# Fitting a nanobody to the loops of a Tox-PL-2 domain

How does a binder grip a surface where greasy side chains sit among charged ones? Covering hydrophobic groups is favorable, but taking water away from a charge or a backbone amide is costly unless a new partner replaces it. That is the problem posed by a patch of loops on our target, a Tox-PL-2 domain-containing protein from Cyanophyceae.

Target sequence: MERQEEIWQAVGRITINYPLLECDKCALTVMRWLKKRGIEAKILRLRTKRRSENFVTSDRYGLDESITENGTHYGVEVMGKVFDNLSAEGLSREDWIKDFDCLSGAFVVEELTSL

Starting nanobody: EVQLVESGGGLVQPGGSLRLSCAASGFSLGDGNYIGWVRRAPGKGEELVAYLLTKNGKTDYADSVKGRFTISADISKNTAYLQMNSLRVEDTAVYYCAKKSLSPDDRRTHWGQGTLVTVSS

Predicted starting complex, target first:
């Protein structure tokens, strides 16, 4: 088993423990875990382009509810996969972004080192 | 063909009320759509003022209109509404209805033609 696959599986075991609306806490815990191990990673912040647009849906979570109250969601990209509290499996950045939708269809994605 | 036709705009005094309608055709509002109202005032950008997930009825509003505006839908008439109370001069804008399907295969946003609301003494 590759070290990369072991790291991804470990991150997924962390993220699945975080309920809806705790994506920021999830991202912080994953970043701390990776930093202790000298593994480079980035926080990705996805937010609706319009400030007043607070609902975001996720295909992974289900299309009947918003996964956020303020139009913002966080994931951690490590070794080419993005992890968040909505599933244990990592996604490519492209697939991670495509998983989300909002009325305008317009998002901004930014790389962050910390929250 | 998806169509959204807004109506109910007009001239109203500050403190007055209007109800905007958005008659939908080419799809059913009950099929899990985002539907919402966007306004554009002269010289300003677009503001998303209210929106609704039609399948579960969950709504949200811009801070500027909370407590004054109410979005709703009548599935049997395939029509969404924006009830606007306690209107202010700053609510003057063209109001557009917009919808987005909650389907992986169709993520386009469709727009109506707009209806003008003028709040003036």

The structures here are computed rather than measured, so read every effect on binding as a prediction. Numbering runs sequentially along each chain and follows no antibody scheme. Mutations are always in the binder, and each variant is made from the parent, the best design so far.

## 1. Lysine 100 to phenylalanine

Lys100, in CDR3, lies against target Asp101, Cys102 and Leu103 and forms a salt bridge with the aspartate. The model says phenylalanine greatly weakens the interface, so the parent stays. No reliable pose emerges, but a ring cannot replace the charge pairing, which is a likely cause.

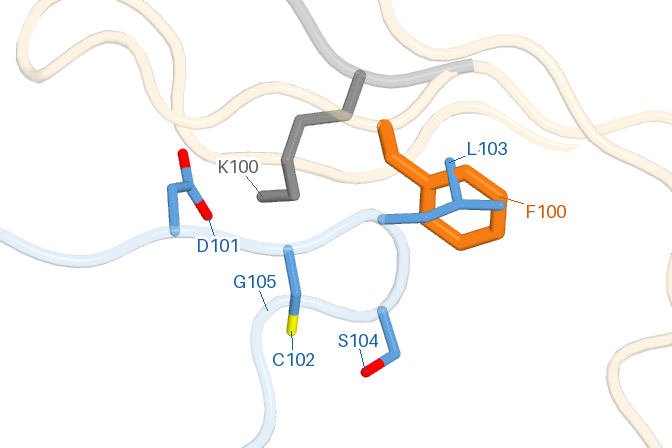
Lysine 100 (gray) to phenylalanine (orange), laid onto the parent's pose beside target Asp101, Cys102 and Leu103 (blue). Dashes in these pictures mark polar contacts in a single prediction; some don't hold up in repeat predictions, and the text doesn't count them.

## 2. Tyrosine 34 to phenylalanine, leucine 102 to isoleucine

Tyr34, in CDR1, touches target Phe55, Thr57, Cys102 and Leu103 and hydrogen-bonds to the Phe55 backbone. Leu102, in CDR3, meets target Leu63. These changes leave predicted affinity essentially unaltered and are not kept. Both replacements preserve the packing, and binder Pro104 also reaches target Leu63. The lost hydrogen bond seems either dispensable or compensated.

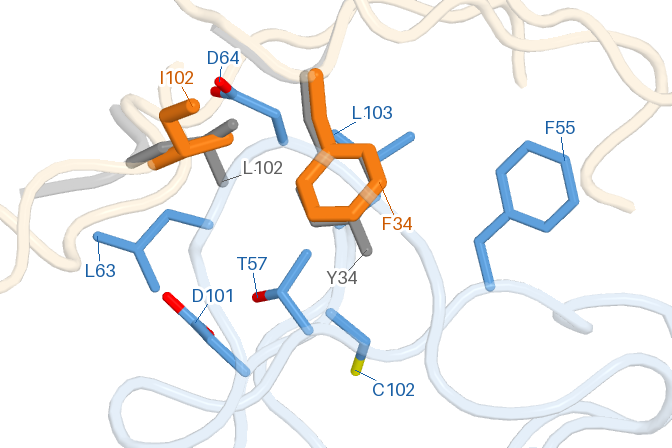
Tyrosine 34 to phenylalanine and leucine 102 to isoleucine, with target Phe55, Thr57, Leu63 and Leu103.

## 3. Leucine 52 to isoleucine, aspartate 105 to alanine

Neither Leu52 in CDR2 nor Asp105 in CDR3 has a lasting target contact. Compared with the parent, the variant shows no real change in computed affinity and is set aside. The new residues also stay off the target, which probably explains the tolerance, although neighbors lose contact with target Glu53 and Glu65.

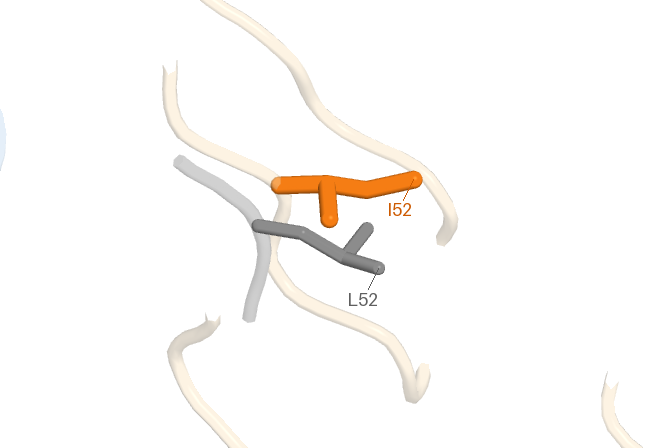
Leucine 52 to isoleucine, with no target residue near enough to draw.

## 4. Leucine 53 to histidine, threonine 109 to tryptophan

Leu53, in CDR2, rests on target Phe55 and Glu65, while Thr109, in CDR3, hydrogen-bonds to the backbone of target Leu103. The predicted verdict is detrimental, and the parent stands. The variant cannot be placed with confidence. Tryptophan may be too bulky to replace a small hydroxyl side chain, but histidine could share the blame.

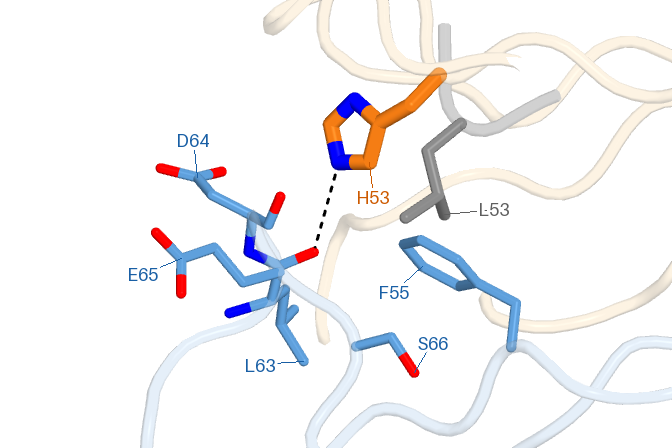
Leucine 53 to histidine, near target Phe55 and Glu65.

## 5. Lysine 58 to serine, lysine 100 to isoleucine

Lys58, in CDR2, leans on target Phe55, and Lys100 pairs with target Asp101. Set against the parent, the variant's modelled affinity comes out behind, and it is dropped. Its pose is uncertain. Losing the salt bridge is again a plausible cause, though the serine's effect cannot be separated.

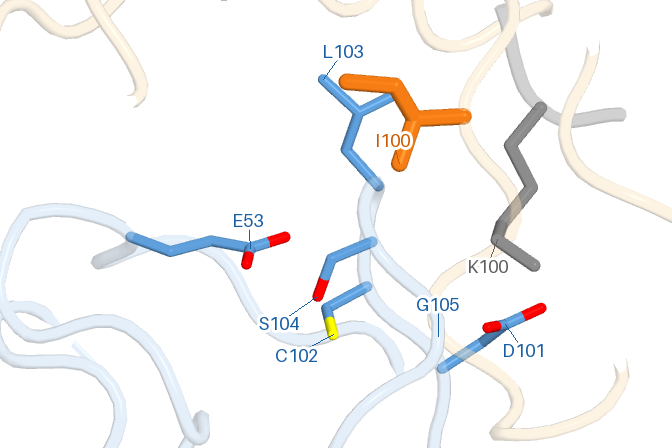
Lysine 100 to isoleucine, laid onto the parent's pose near target Asp101 and Leu103.

## 6. Tyrosine 51 to isoleucine

Tyr51, in CDR2, contacts target Glu53 and Phe55 and hydrogen-bonds to the backbone of target Asn54 and Phe55. With isoleucine introduced, predicted affinity rises sharply, and this variant becomes the parent.

Ile51 gives up those hydrogen bonds and touches target Phe55 and Leu103. That leucine now meets binder Ala98 instead of Leu48. Binder Tyr34 gains a hydrogen bond to target Thr57, and binder Lys100 gains one to the backbone of target Cys102. In these surroundings, the smaller hydrophobic side chain probably lets neighboring groups settle into a better fit.

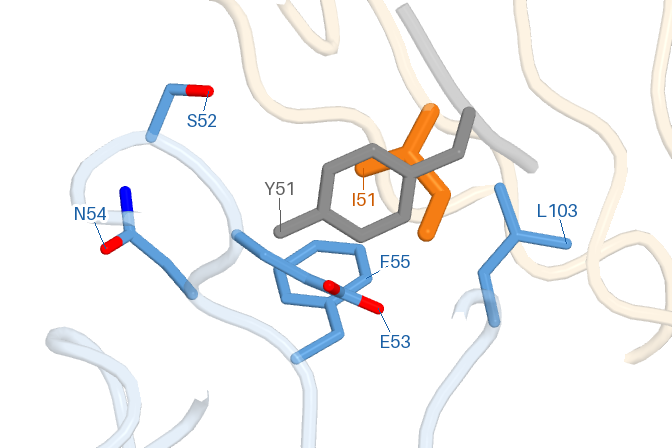
Tyrosine 51 to isoleucine, with target Glu53, Asn54, Phe55 and Leu103.

## 7. Tyrosine 34 to aspartate, lysine 100 to leucine

Tyr34 now hydrogen-bonds to target Thr57 and the Asp101 backbone and covers target Cys102 and Leu103. Lys100 retains its salt bridge. The model says these mutations severely weaken the interface, so neither is kept. No dependable pose is found. Removing a positive charge while adding a negative one near target Asp101 plausibly turns attraction into repulsion.

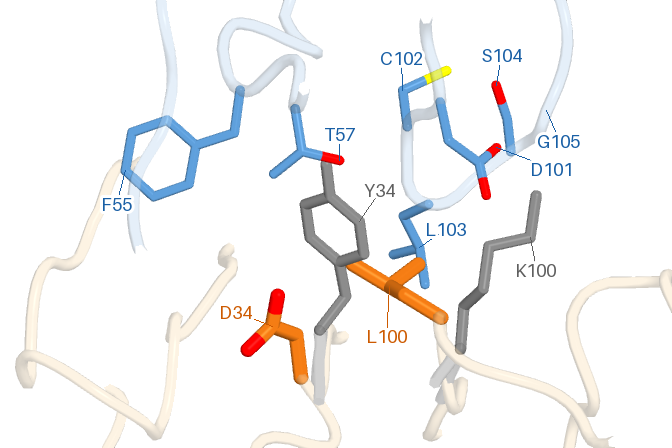
Tyrosine 34 to aspartate and lysine 100 to leucine, laid onto the parent's pose by target Thr57, Asp101 and Leu103.

## 8. Tyrosine 34 to methionine, isoleucine 51 to asparagine

Tyr34 and Ile51 both touch target Leu103, with Ile51 also against target Phe55. Together, the changes increase the binder's expected affinity, giving a new parent.

Met34 lies against target Cys102 and Leu103 without tyrosine's hydrogen bonds, and Asn51 keeps the Phe55 contact. In the framework, Leu48 trades its hydrogen bond with target Ser52 for a backbone pairing with target Arg51, and Glu46 packs against target Arg50. Flexible methionine may allow better seating, but neither mutation can be credited alone.

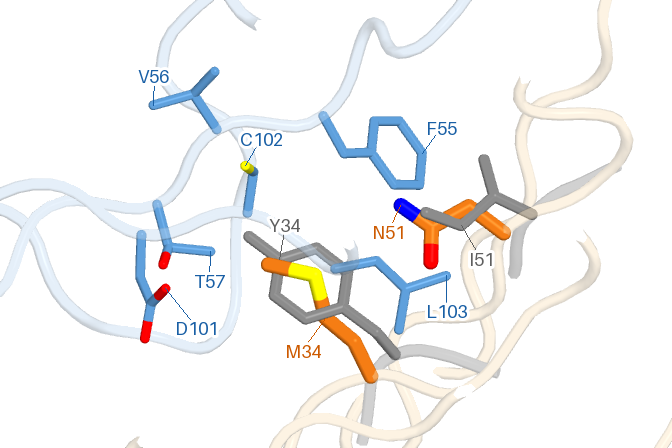
Tyrosine 34 to methionine and isoleucine 51 to asparagine, with target Phe55, Cys102 and Leu103.

## 9. Alanine 98 to valine, threonine 109 to serine

In CDR3, Ala98 touches target Leu103 and Thr109 bonds to its backbone. Compared with the parent, this variant shows a predicted loss of affinity and is discarded. Both contacts survive, but binder Leu48 loses its backbone pairing with target Arg51. Valine's extra bulk may displace the target slightly, or threonine's methyl group may be missed.

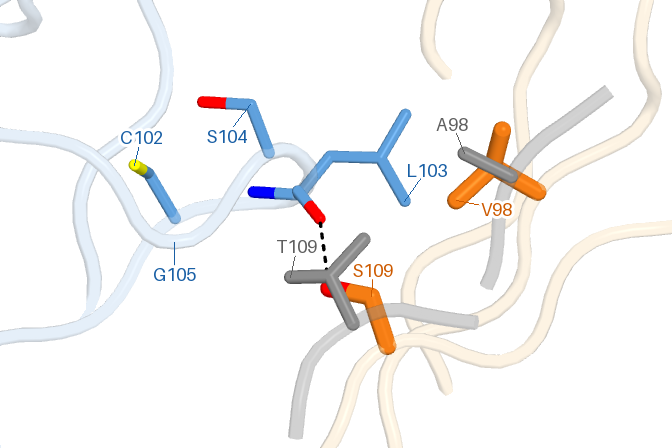
Alanine 98 to valine and threonine 109 to serine, beside target Leu103 and Ser104.

## 10. Asparagine 51 to tyrosine, asparagine 56 to tyrosine

In CDR2, Asn51 meets target Phe55 and Asn56 hydrogen-bonds to the backbone of target Asp64. The computed effect is inconsequential, so the parent remains. Tyr51 still touches the phenylalanine, and Tyr56 packs and hydrogen-bonds with the aspartate, while binder Asp60 loses its bond to target Asn54. Gains may offset losses, or tyrosine at 51 may cost less now that position 34 is methionine.

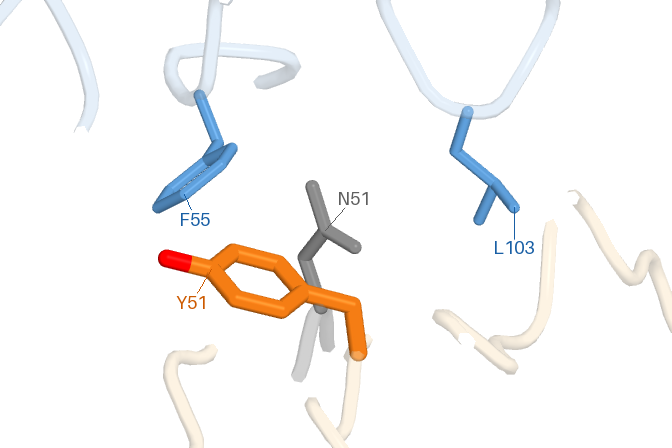
Asparagine 51 to tyrosine, with target Phe55 and Leu103.

## 11. Asparagine 51 to aspartate, alanine 98 to tyrosine

Asn51 and Ala98 face target Phe55 and Leu103, respectively. The variant's predicted affinity trails the parent's, and it is not kept. The new residues hold the same partners, but binder Met34 loses target Cys102 and Leu103. A large ring at 98 may crowd methionine out, and a charge beside phenylalanine may be costly to bury.

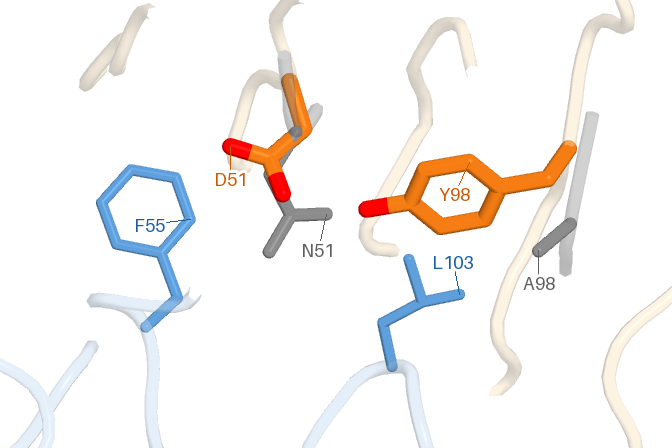
Asparagine 51 to aspartate and alanine 98 to tyrosine, with target Phe55 and Leu103.

## 12. Leucine 53 to glutamate, lysine 55 to arginine

Leu53 contacts target Phe55 and Glu65, and its CDR2 neighbor Lys55 lies against target Asp64. With both mutations introduced, modelled affinity holds about steady, and the parent is retained. Arg55 forms a salt bridge with that aspartate, but Glu53 brings a negative charge close to it. The effects may cancel.

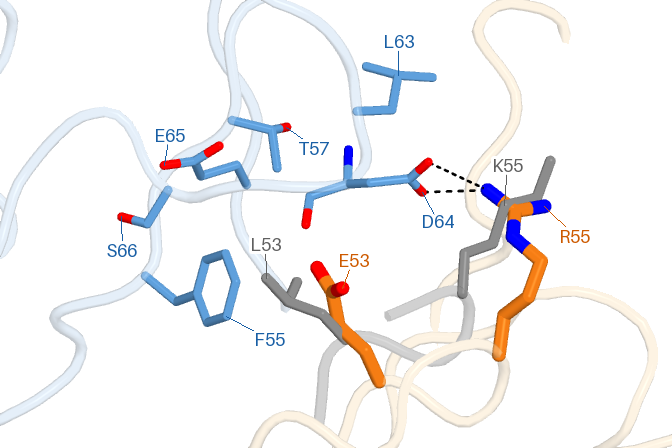
Leucine 53 to glutamate and lysine 55 to arginine, near target Phe55, Asp64 and Glu65.

## 13. Alanine 98 to methionine, threonine 109 to asparagine

Ala98 and Thr109 both engage target Leu103. The model says this pair weakens the interface, so it is dropped. Met98 still reaches the leucine, but Asn109 only grazes the loop, and the backbone pairing with target Arg51 disappears. Crowding at 98 is again plausible, as is the missing hydrogen bond at 109.

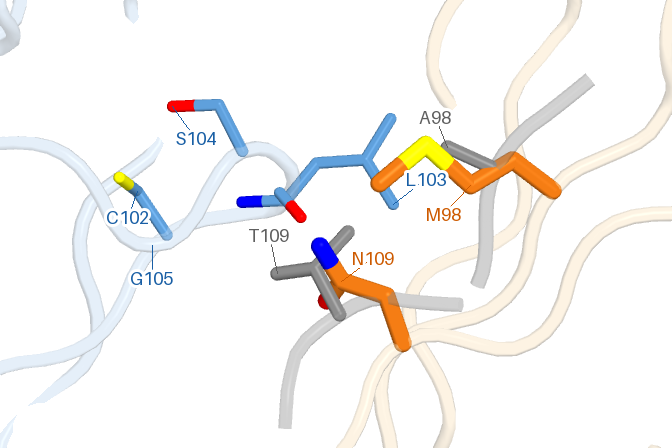
Alanine 98 to methionine and threonine 109 to asparagine, beside target Leu103 and Ser104.

## 14. Asparagine 56 to serine

Asn56 bonds to the backbone of target Asp64. The change does not appreciably alter predicted affinity and is not carried forward. Serine hardly reaches the aspartate, while binder Leu48 regains target Leu103. The hydrogen bond appears to be worth little, perhaps because water can replace it.

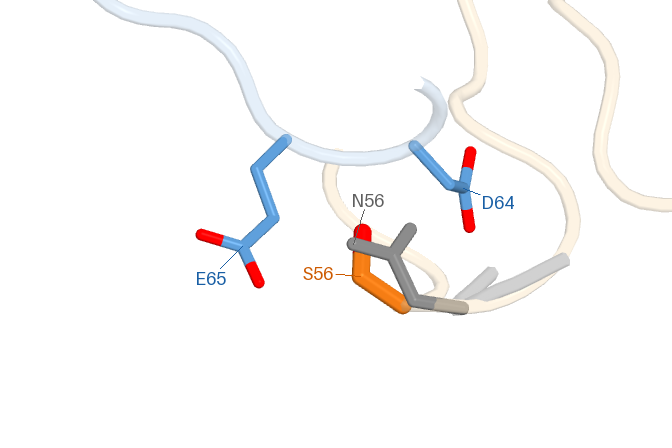
Asparagine 56 to serine, with target Asp64 and Glu65.

## 15. Leucine 53 to valine, asparagine 56 to aspartate

Leu53 spans target Phe55 and Glu65, and Asn56 engages target Asp64. Relative to the parent, computed affinity is about unchanged, so the parent continues. Val53 keeps only the phenylalanine, and Asp56 makes scant contact. A new salt bridge from binder Glu47 to target Arg51 may compensate, or the lost contacts may matter little.

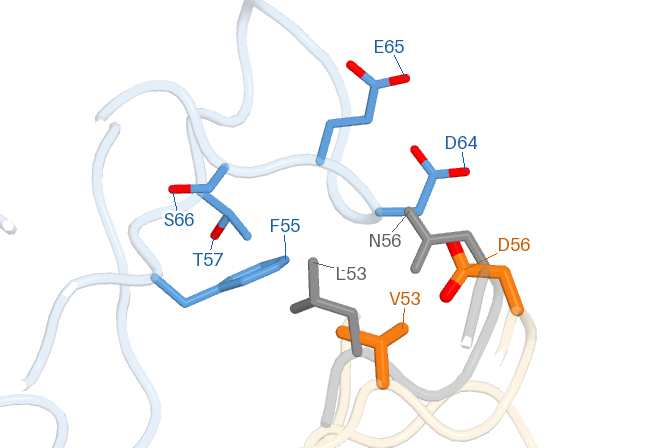
Leucine 53 to valine and asparagine 56 to aspartate, near target Phe55, Asp64 and Glu65.

## 16. Asparagine 33 to tyrosine, lysine 55 to leucine

Asn33, in CDR1, has no consistent target contact, while Lys55 touches target Asp64. The predicted verdict is beneficial, and the variant becomes the parent. Tyr33 packs against target Thr57 and Leu63 and hydrogen-bonds to target Asp101. Leu55 covers target Leu63 as well as Asp64. Burying that leucine probably helps, though each mutation's share is unknown.

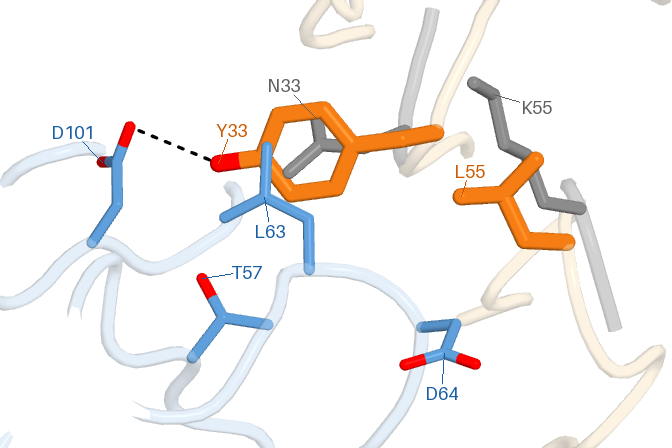
Asparagine 33 to tyrosine and lysine 55 to leucine, with target Thr57, Leu63, Asp64 and Asp101.

## 17. Lysine 100 to leucine, threonine 109 to serine

Lys100 pairs with target Asp101, and Thr109 now bonds to the backbone of target Leu103 and Ser104. The variant's predicted affinity comes out far behind, and the parent stays.

Leu100 preserves the packing and Ser109 still bonds to the backbone, but lysine's salt bridge is gone and binder Tyr33 loses its contacts. Binder Arg107 pairs with target Asp101 without rescuing the result. The missing lysine charge is the likeliest cause, though serine may contribute.

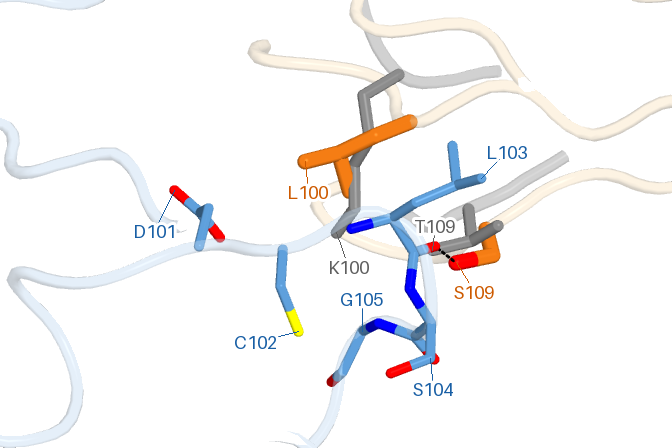
Lysine 100 to leucine and threonine 109 to serine, with target Asp101, Leu103 and Ser104.

## What this target wants

The best design is variant 16, predicted to bind far better than the start, with a confidently modelled interface. It carries Tyr33, Met34, Asn51 and Leu55.

Final sequence: EVQLVESGGGLVQPGGSLRLSCAASGFSLGDGYMIGWVRRAPGKGEELVANLLTLNGKTDYADSVKGRFTISADISKNTAYLQMNSLRVEDTAVYYCAKKSLSPDDRRTHWGQGTLVTVSS

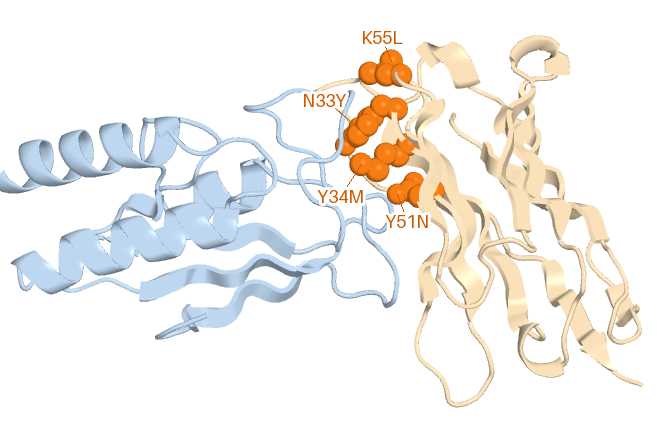
The final complex, with the target pale blue, the binder pale orange and side chains that differ from the start as orange spheres.

The predictions favor lysine at binder position 100, its chain along the target loop and its charge against target Asp101. Around target Phe55 and Leu103, they favor methionine at 34 with a compact, uncharged residue at 51, alanine at 98, and threonine at 109 to bond with the backbone. Tyrosine at 33 together with leucine at 55 extends the interface over target Leu63, while binder framework residues 46 to 48 hold target Arg50 and Arg51. Binder position 56 is permissive.

The predictions disfavor hydrophobic replacements for binder Lys100. They also argue against bulk at 98 or 109 and acids at 34 or 51, although those warnings rest on paired mutations. Overall, they favor covering the target's hydrophobic side chains without crowding them, while keeping its Asp101 paired with lysine.